# Side-chain substitutions in a minibinder for a bis(5'-nucleosyl)-tetraphosphatase

Target, bis(5'-nucleosyl)-tetraphosphatase [asymmetrical] from a Planctomycetota bacterium: MTPNAYAPATTSDVVAAGLILRRDTPKGFRWLLLRASKHGEWGFPKGHQDRGETPIQTALRECAEECGIALVAIEGKPLEATYRLPNGKTKSVIYFPAVTSQGEIEISDEHHDHAWLSARETINRLPHANLVLLFRAYLHSLGKG

Starting minibinder, 68 residues: MKKLPKIEGIEPEEFEYDKTEILQLYFVVDGEIIGEMIVTLEQFEKNIDEIKEIYEILKKNYEEEEKQ

Structure prediction before any mutation:
């Protein structure tokens, strides 16, 4: 059994990894967004890859550090958000679909707010079109209308 | 032979890193891995019920996709 069979897009091109993290509630699934202290934008938990990490390891470590959630199951193929920098280079963030049963957050100083949002609320809260498209693709893979 | 409890649908692979026991948990339905989790042995032992709850969430989603 291979513990992490998914080899990421490339370690030289992938600079960050994160989670599209959901939890089950009596009213349906809710997804976690965090609001960064520095620029005030909402986004999924994510962070830069440390030396020697796979993208999965990065995503899980950053989630635990940023919001205190450690019991997380990766449940699907990752999705990639890519954008061009002004210098012509490409930056990629790999997002893993994931599930937890934890709802309590211990938010880090890097963020000043959090929210567990429905799918529609998540779409409305995300600040960038490419991330909205990524989340819609994710929802389609789950069979969400 | 294993010191870990056997739990339906949860197949552990054990490692030791820097004197800490680590488990890679594979969540399995019908012979297919439908999810994975990385925890310390301590986290596993203290949170078995929560980990089982996560398995049930994954299993329910898998079974609903099969019907679709």
């Amino acid at each position: 059994m291979t513990p992490n069979a998914y080899a990421p897009a490339t370690t030289s091109d992938v600079v960050a990894a994160g989670l599209i993290l959901r939890r089950d509630t009596p009213k349906g699934f809710r997804w976690l967004l965090l609001r960064a202290s520095k620029h005030g934008e909402w986004g999924f938990p994510k962070g830069h890859q440390d030396r020697g990490e796979t993208p999965i390891q990065t995503a899980l470590r950053e989630c635990a550090e940023e919001c205190g959630i450690a019991l997380v199951a990766i449940e699907g193929k990752p999705l990639e958000a890519t954008y061009r920098l002004p210098n012509g280079k490409t930056k990629s963030v790999i997002y893993f679909p994931a599930v937890t049963s934890q709802g309590e957050i211990e938010i880090s100083d890097e963020h000043h707010d959090h929210a567990w949002l429905s799918a529609r609320e998540t779409i409305n809260r995300l600040p960038h079109a490419n991330l909205v498209l990524l989340f819609r693709a994710y929802l389609h893979s789950l069979g969400k209308g | 032979m294993k010191k870990l409890p056997k739990i339906e649908g949860i197949e552990p692979e054990e490692f030791e890193y820097d004197k800490t026991e680590i488990l890679q948990l594979y969540f399995v339905v019908d012979g297919e891995i439908i999810g994975e989790m990385i925890v310390t042995l301590e986290q596993f032992e203290k949170n078995i019920d929560e980990i089982k709850e996560i398995y049930e969430i994954l299993k329910k989603n898998y079974e609903e996709e099969e019907k679709q």

The site comprised a target loop (L71 to I74), a neighbouring stretch (V99 to S101) and nearby D24. The binder's third strand met the loop, with backbone hydrogen bonding between binder E36 and target I74, while its helix lay across target L71, V99, T100 and S101. All structures and binding effects described here were predicted by computation, and none was measured. Each variant was built on and compared with the baseline, the best design up to that point.

## 1. Variant K67A

K67A, near the end of the binder's helix, ranked higher than the starting design and became the baseline. Neither lysine nor alanine made lasting contact with the target, so the contacts did not explain the gain.

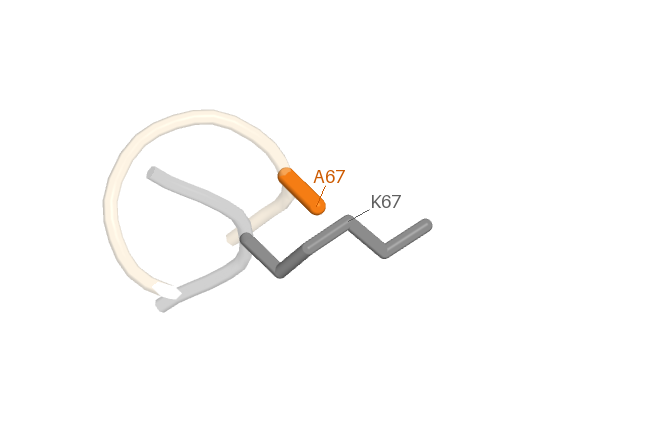
K67A, with no target residue near enough to draw; close-ups show old side chains in gray, new ones in orange and target residues in blue. Only one of the repeated predictions is pictured each time, with dashes for its possible hydrogen bonds; the text counts only contacts that most of the models share.

## 2. Variant E65L

The helix substitution E65L left computed binding essentially unchanged and was not kept. Glutamate had grazed target L142, and leucine only brushed L142 and G143, probably burying too little surface to matter. Elsewhere, binder M37 lost contact with target L71.

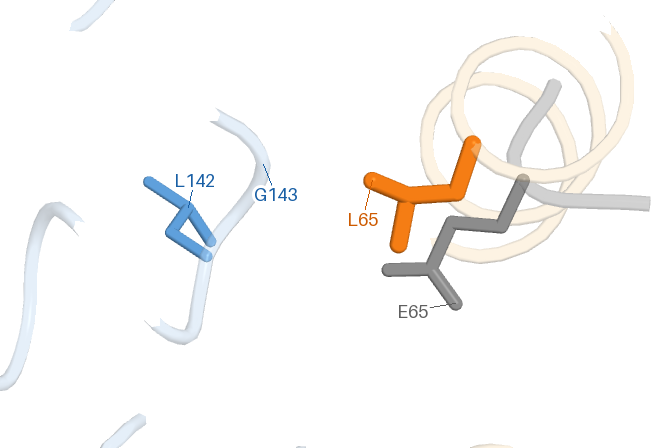
E65L beside target L142 and G143.

## 3. Variant I34M, E36Y, N47D, I54F

With I34M and E36Y in the third strand and N47D and I54F in the helix, the design ranked far lower. No reliable binding pose emerged. Binder N47 and I54 had both rested against target L71, so a new charge or a bulky ring may have been unwelcome there, but the effects could not be separated.

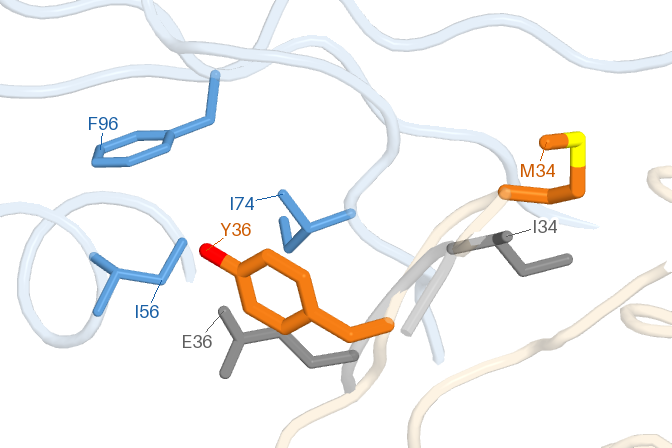
E36Y and I34M with target I56, I74 and F96.

## 4. Variant M37Y, V39I, E50V

Computed binding fell sharply with M37Y, V39I and E50V, and the binder could not be placed with confidence. Its M37 had covered target L71, V72 and A73, V39 had skimmed L71, and E50 had hydrogen-bonded to S101. A rigid ring replacing flexible methionine, or the loss of that bond, could have contributed.

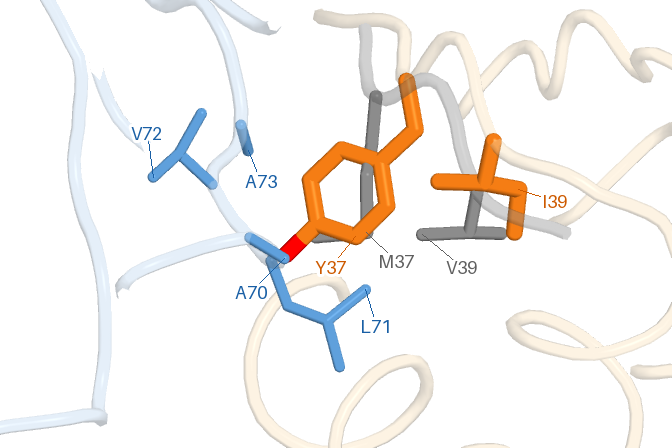
M37Y and V39I near target A70, L71, V72 and A73.

## 5. Variant I10V, E50K, N61T, E65R

The combination of I10V, E50K, N61T and E65R ranked higher, and all four were carried forward. Along the binder's helix, K50 kept the contact with target L71, no longer lay against Q102, and made a backbone hydrogen bond to S101 in place of glutamate's bond.

Two marginal contacts became hydrogen bonds: binder T61 to target R22, and binder R65 to the backbone of target L142. Arginine is a long-reaching donor, well suited to backbone carbonyls at a helix end. Binder I54 also gained target S101, while V10, in the first strand, stayed clear of the target. The new bonds plausibly helped, although no substitution was isolated.

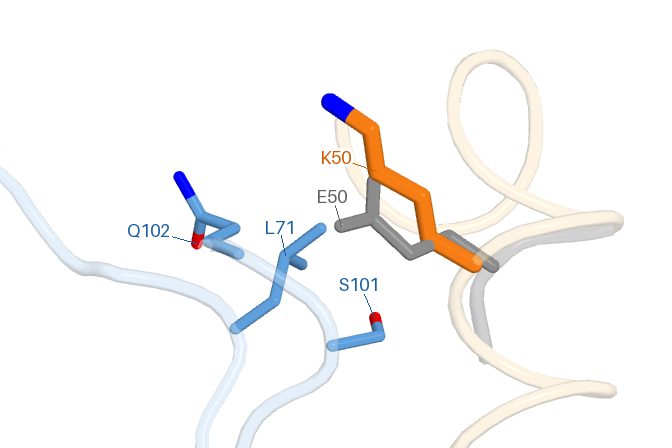
E50K with target L71, S101 and Q102.

## 6. Variant Q24N, V28I, E36Y, R65Q

Q24N, V28I, E36Y and R65Q together ranked level with the baseline and were not adopted. Binder Y36 retained the backbone pairing with target I74 and added packing against P3 and I74. Binder Q65 still bonded to the L142 backbone and also touched target G145. In the binder's second strand, N24 brushed target T2 and P3, and I28 made no contact. The extra contacts brought no net benefit.

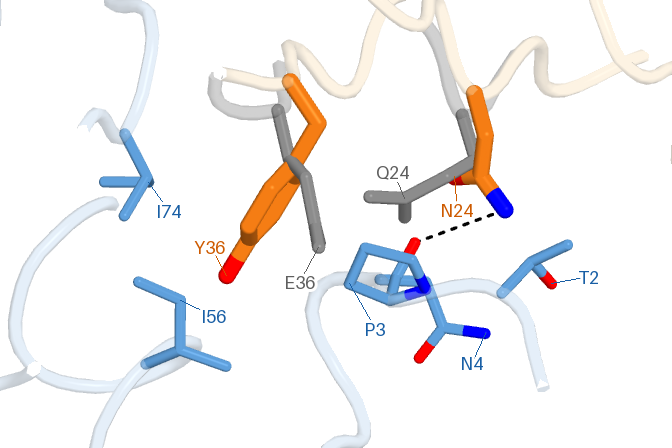
E36Y and Q24N with target T2, P3, N4, I56 and I74.

## 7. Variant M37A

M37A alone sent computed binding steeply down. Methionine had extended from the binder's third strand across target L71, V72 and A73, whereas alanine reached only A73. New contacts from binder I51 to target L71 and from K50 to Q102 did not compensate. This hydrophobic loop apparently needed a long side chain to cover it.

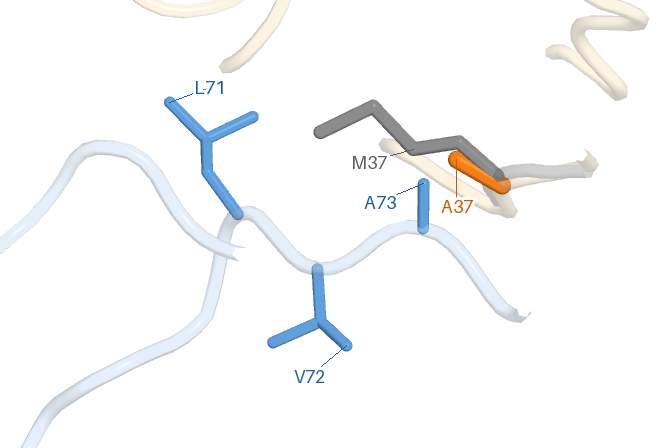
M37A opposite target L71, V72 and A73.

## 8. Variant I34V, I51T, E53I

Computed binding went up with I34V, I51T and E53I, giving a new baseline. The substituted positions kept their roles: binder V34 grazed target E75, T51 stayed off the interface, and I53 lay against S101 as glutamate had.

The contact changes came elsewhere. Binder K50 settled against target S101, I54 took over V99 from L58, and K60 reached F29. The helix may have seated better, although no single substitution could be credited.

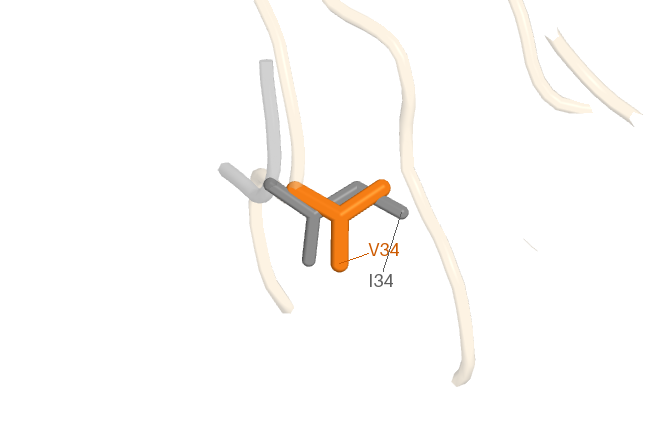
I34V, with no target residue near enough to draw.

## 9. Variant Q43N, I54L, T61R

Three helix substitutions, Q43N, I54L and T61R, ranked far below the baseline. Binder L54 touched target A73 instead of L71. Binder R61 exchanged threonine's hydrogen bond to target R22 for a salt bridge with E75 and contact with L142, while N43 remained marginal at A70.

The binder also lost its K60 salt bridge to target D24, its I57 contact with F29 and its M37 contact with A73. The new ion pair seemingly could not offset these disruptions.

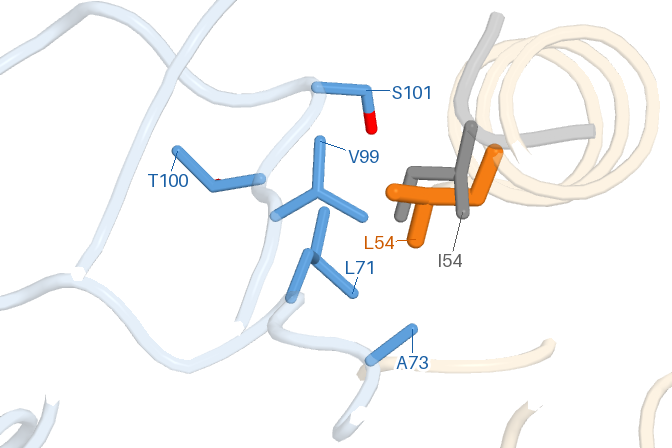
I54L among target L71, A73, V99, T100 and S101.

## 10. Variant M37A, I54L, I57T

Combining M37A, I54L and I57T caused a large drop in computed binding. Binder A37 merely skimmed target V72 and A73. L54 held L71 and gained A73 but lost S101, and T57 kept V99 while losing D24 and F29. Binder K50 and K60 also shed packing contacts. Given variant 7, M37A probably contributed.

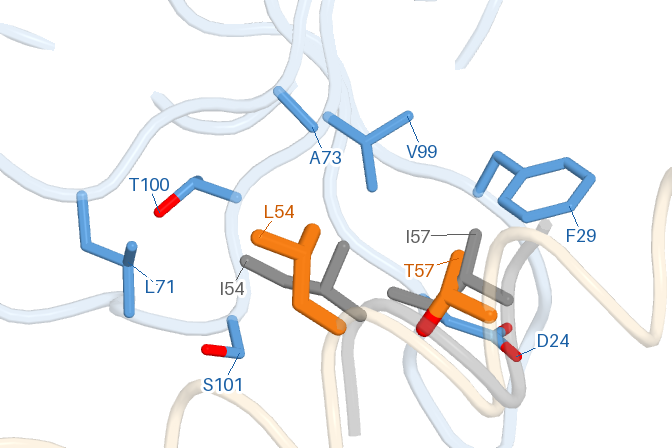
I54L and I57T with target D24, F29, L71, A73, V99, T100 and S101.

## 11. Variant M1L, Q24N, I54L, R65K

The variant carrying M1L, Q24N, I54L and R65K ranked lower. Binder L54 lost target L71, and binder K60 lost F29. Binder K65 lay against target L142 and bonded to the backbone of S141 instead, while L1 and N24 made no lasting contact. Weaker helix packing was a plausible cause.

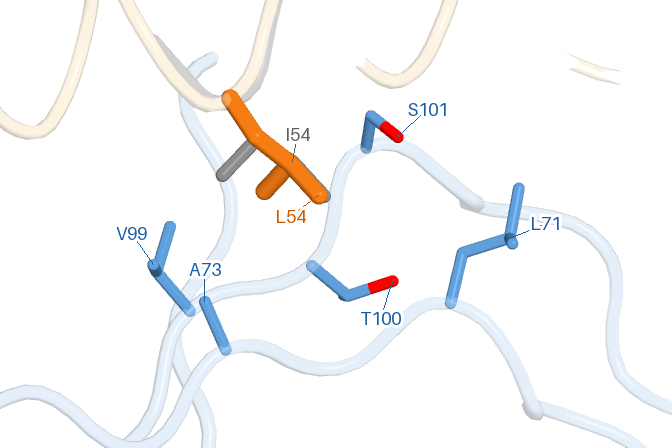
I54L facing target L71, A73, V99, T100 and S101.

## 12. Variant F15W, Q24F, G35D, T61Y

F15W, Q24F, G35D and T61Y ranked much lower and yielded no dependable model of the complex. Binder F15 and Q24 had only grazed target M1 and P3. G35D put a charged side chain where glycine had passed close to target I74 and E75, and T61Y replaced the hydrogen-bonding partner of R22. Crowding or repulsion from E75 was possible but unproven.

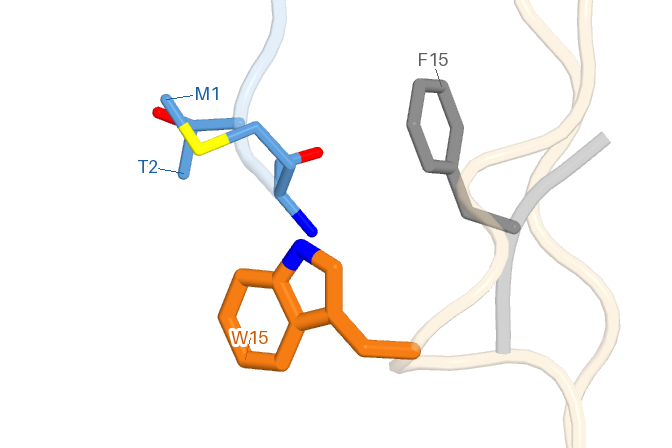
F15W laid onto the baseline pose, near target M1 and T2.

## 13. Variant V34N, L58R, R65D

With V34N, L58R and R65D, computed binding went far down and the pose became uncertain. Binder V34 and L58 had both lain near target E75. Aspartate at position 65 could not donate arginine's hydrogen bond to the L142 backbone, and arginine at 58 may have disturbed hydrophobic packing. Neither explanation was tested alone.

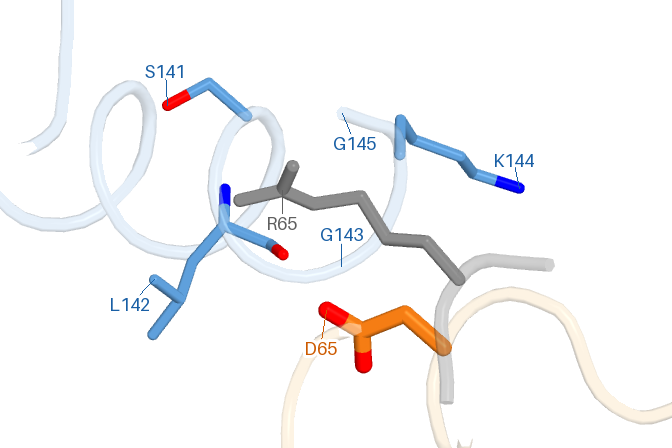
R65D laid onto the baseline pose, beside target S141 to G145.

## 14. Variant F15L, I38L, Q43L, L58R

The set F15L, I38L, Q43L and L58R ranked far lower, with no convincing pose. Binder F15, I38 and Q43 had made little or no target contact, whereas L58 had rested against target E75. L58R was shared with variant 13, which cast suspicion on it despite the opposite charge of E75, but did not establish it as the cause.

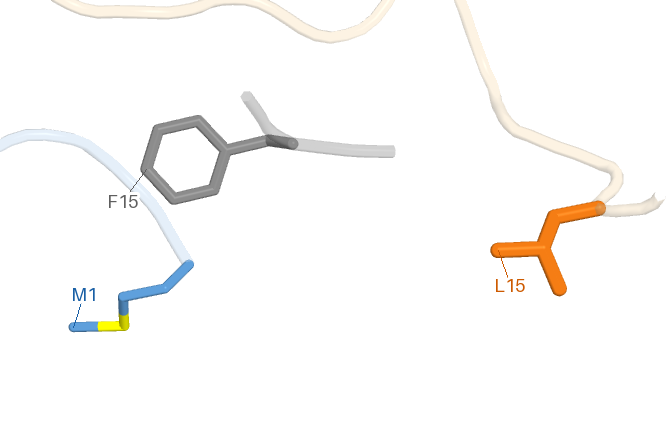
F15L laid onto the baseline pose, near target M1.

## 15. Variant F15T, E36F, M37Q, K50H

Computed binding went down with F15T, E36F, M37Q and K50H. Binder F36 kept the backbone pairing and added packing against target I56 and I74, H50 maintained contact with L71 and a hydrogen bond to S101, and T15 left target M1. However, binder Q37 lost target L71, and I54 lost both L71 and V99. Polar glutamine was probably a poor replacement for methionine on this surface.

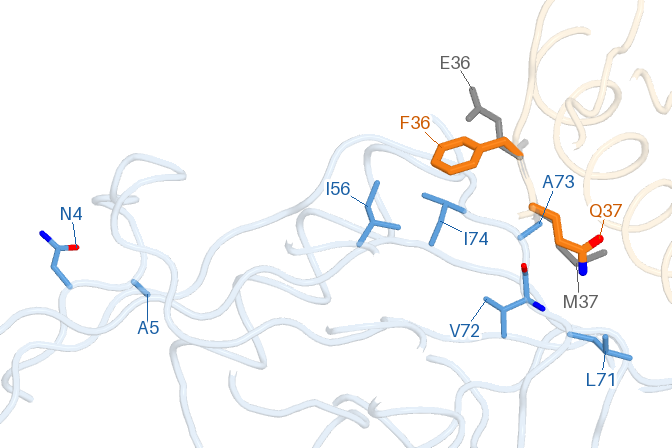
E36F and M37Q with target I56 and L71 to I74.

## 16. Variant I54L

On its own, I54L ranked lower. Leucine retained target V99, T100 and S101 but lost L71. Binder K60 lost its salt bridge to target D24 and its contact with F29, and K50 no longer rested against S101, although L58 gained V99. Because the two side chains are isomers, the result pointed to shape: isoleucine's branch near the backbone appeared to seat the helix better.

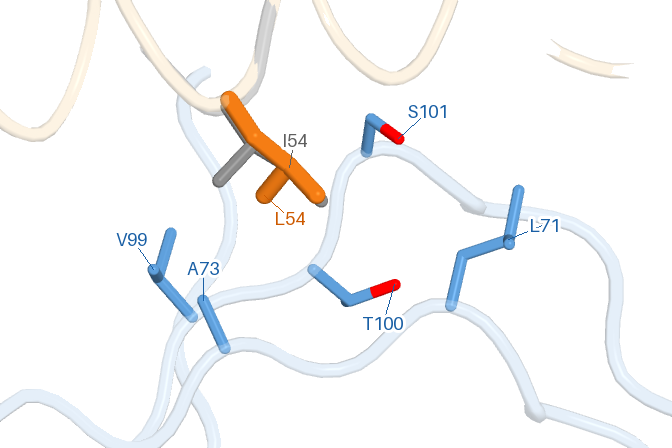
I54L with target L71, A73, V99, T100 and S101.

## 17. Variant M37A

Repeated on the newer baseline, M37A lowered computed binding, though less severely than in variant 7. Alanine again kept only target A73, giving up L71 and V72, and binder K50 lost its packing against S101. The preference for methionine thus held in both backgrounds.

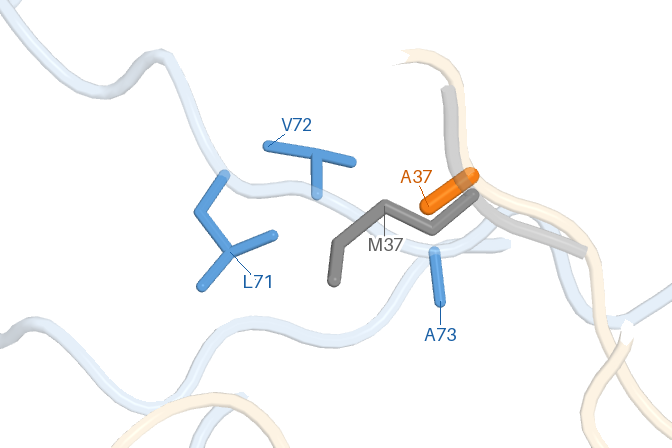
M37A beside target L71, V72 and A73.

## 18. Variant F15T, E36L, I54L, R65K

F15T, E36L, I54L and R65K ranked below the baseline. Binder L36 preserved the backbone pairing with target I74, K65 bonded to the S141 backbone, and T15 made no contact. Binder L54 lost target L71, M37 lost A73 and I57 lost F29. The decline was consistent with that of I54L alone.

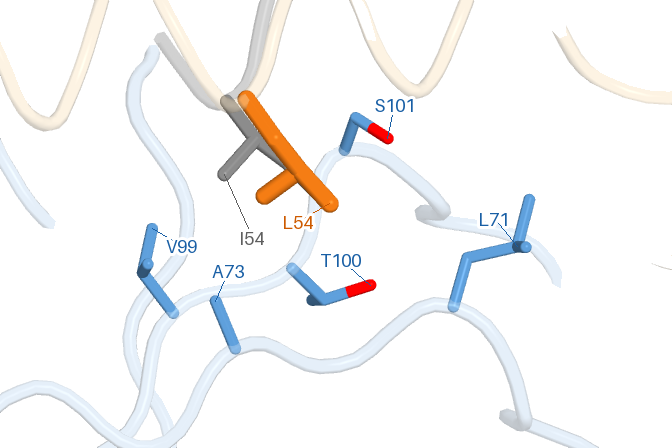
I54L near target L71, A73, V99, T100 and S101.

## 19. Variant I57T

I57T made no appreciable difference to computed binding and was not retained. Like isoleucine, threonine lay against target D24, F29 and V99. Binder L58 gained V99 and T61 gained L142, while K50 lost its packing against S101. A smaller branched side chain seemed sufficient at this partly polar patch, at least with M37 and I54 in place.

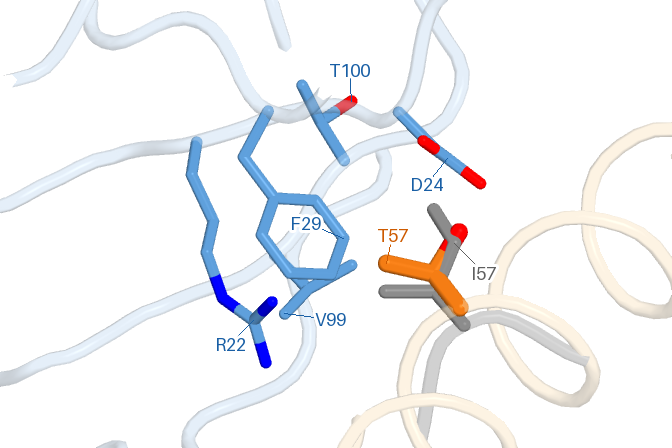
I57T with target R22, D24, F29, V99 and T100.

## The resulting design

Variant 8 was the best overall, carrying I10V, I34V, E50K, I51T, E53I, N61T, E65R and K67A. It ranked far higher than the starting design, and its interface was predicted with confidence.

Final sequence: MKKLPKIEGVEPEEFEYDKTEILQLYFVVDGEIVGEMIVTLEQFEKNIDKTKIIYEILKKTYEEREAQ

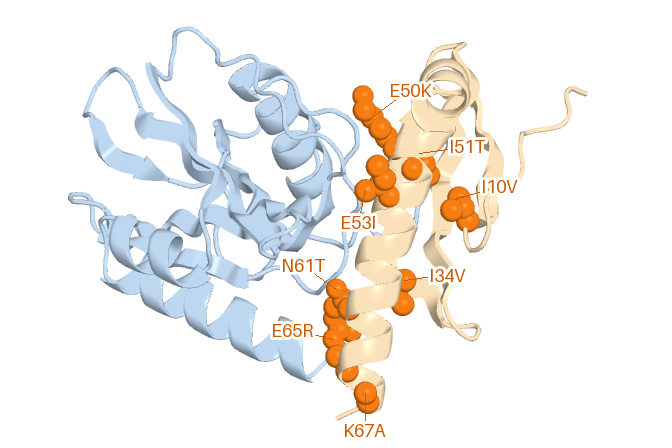
The final complex, with the target in pale blue, the binder in pale orange and side chains that differ from the start as orange spheres.

## What the predictions favor at this site

The predictions favor a hydrophobic centre around target L71, V72, A73 and V99. The clearest preferences were at binder position 37, where long, flexible methionine covered the loop, and position 54, where isoleucine spanned L71 and V99 to S101. Binder F27 and N47 bordered this centre. Position 36 paired with target I74 through its backbone, a bond that survived aromatic and aliphatic side chains.

Around the centre, the favored design placed binder K50 and I53 against target S101 and a branched side chain, isoleucine or threonine, at 57. Binder K60 paired with target D24, T61 with R22, and R65 with the L142 backbone, where glutamine also bonded. The individual value of these polar contacts was not established.

The predictions argue most directly against shortening M37 to alanine or replacing I54 with leucine. Tyrosine or glutamine at 37, phenylalanine at 54, aspartate at 35 or 65, arginine at 58 and large side chains at 61 also merit caution, although each appeared only in lower-ranking combinations.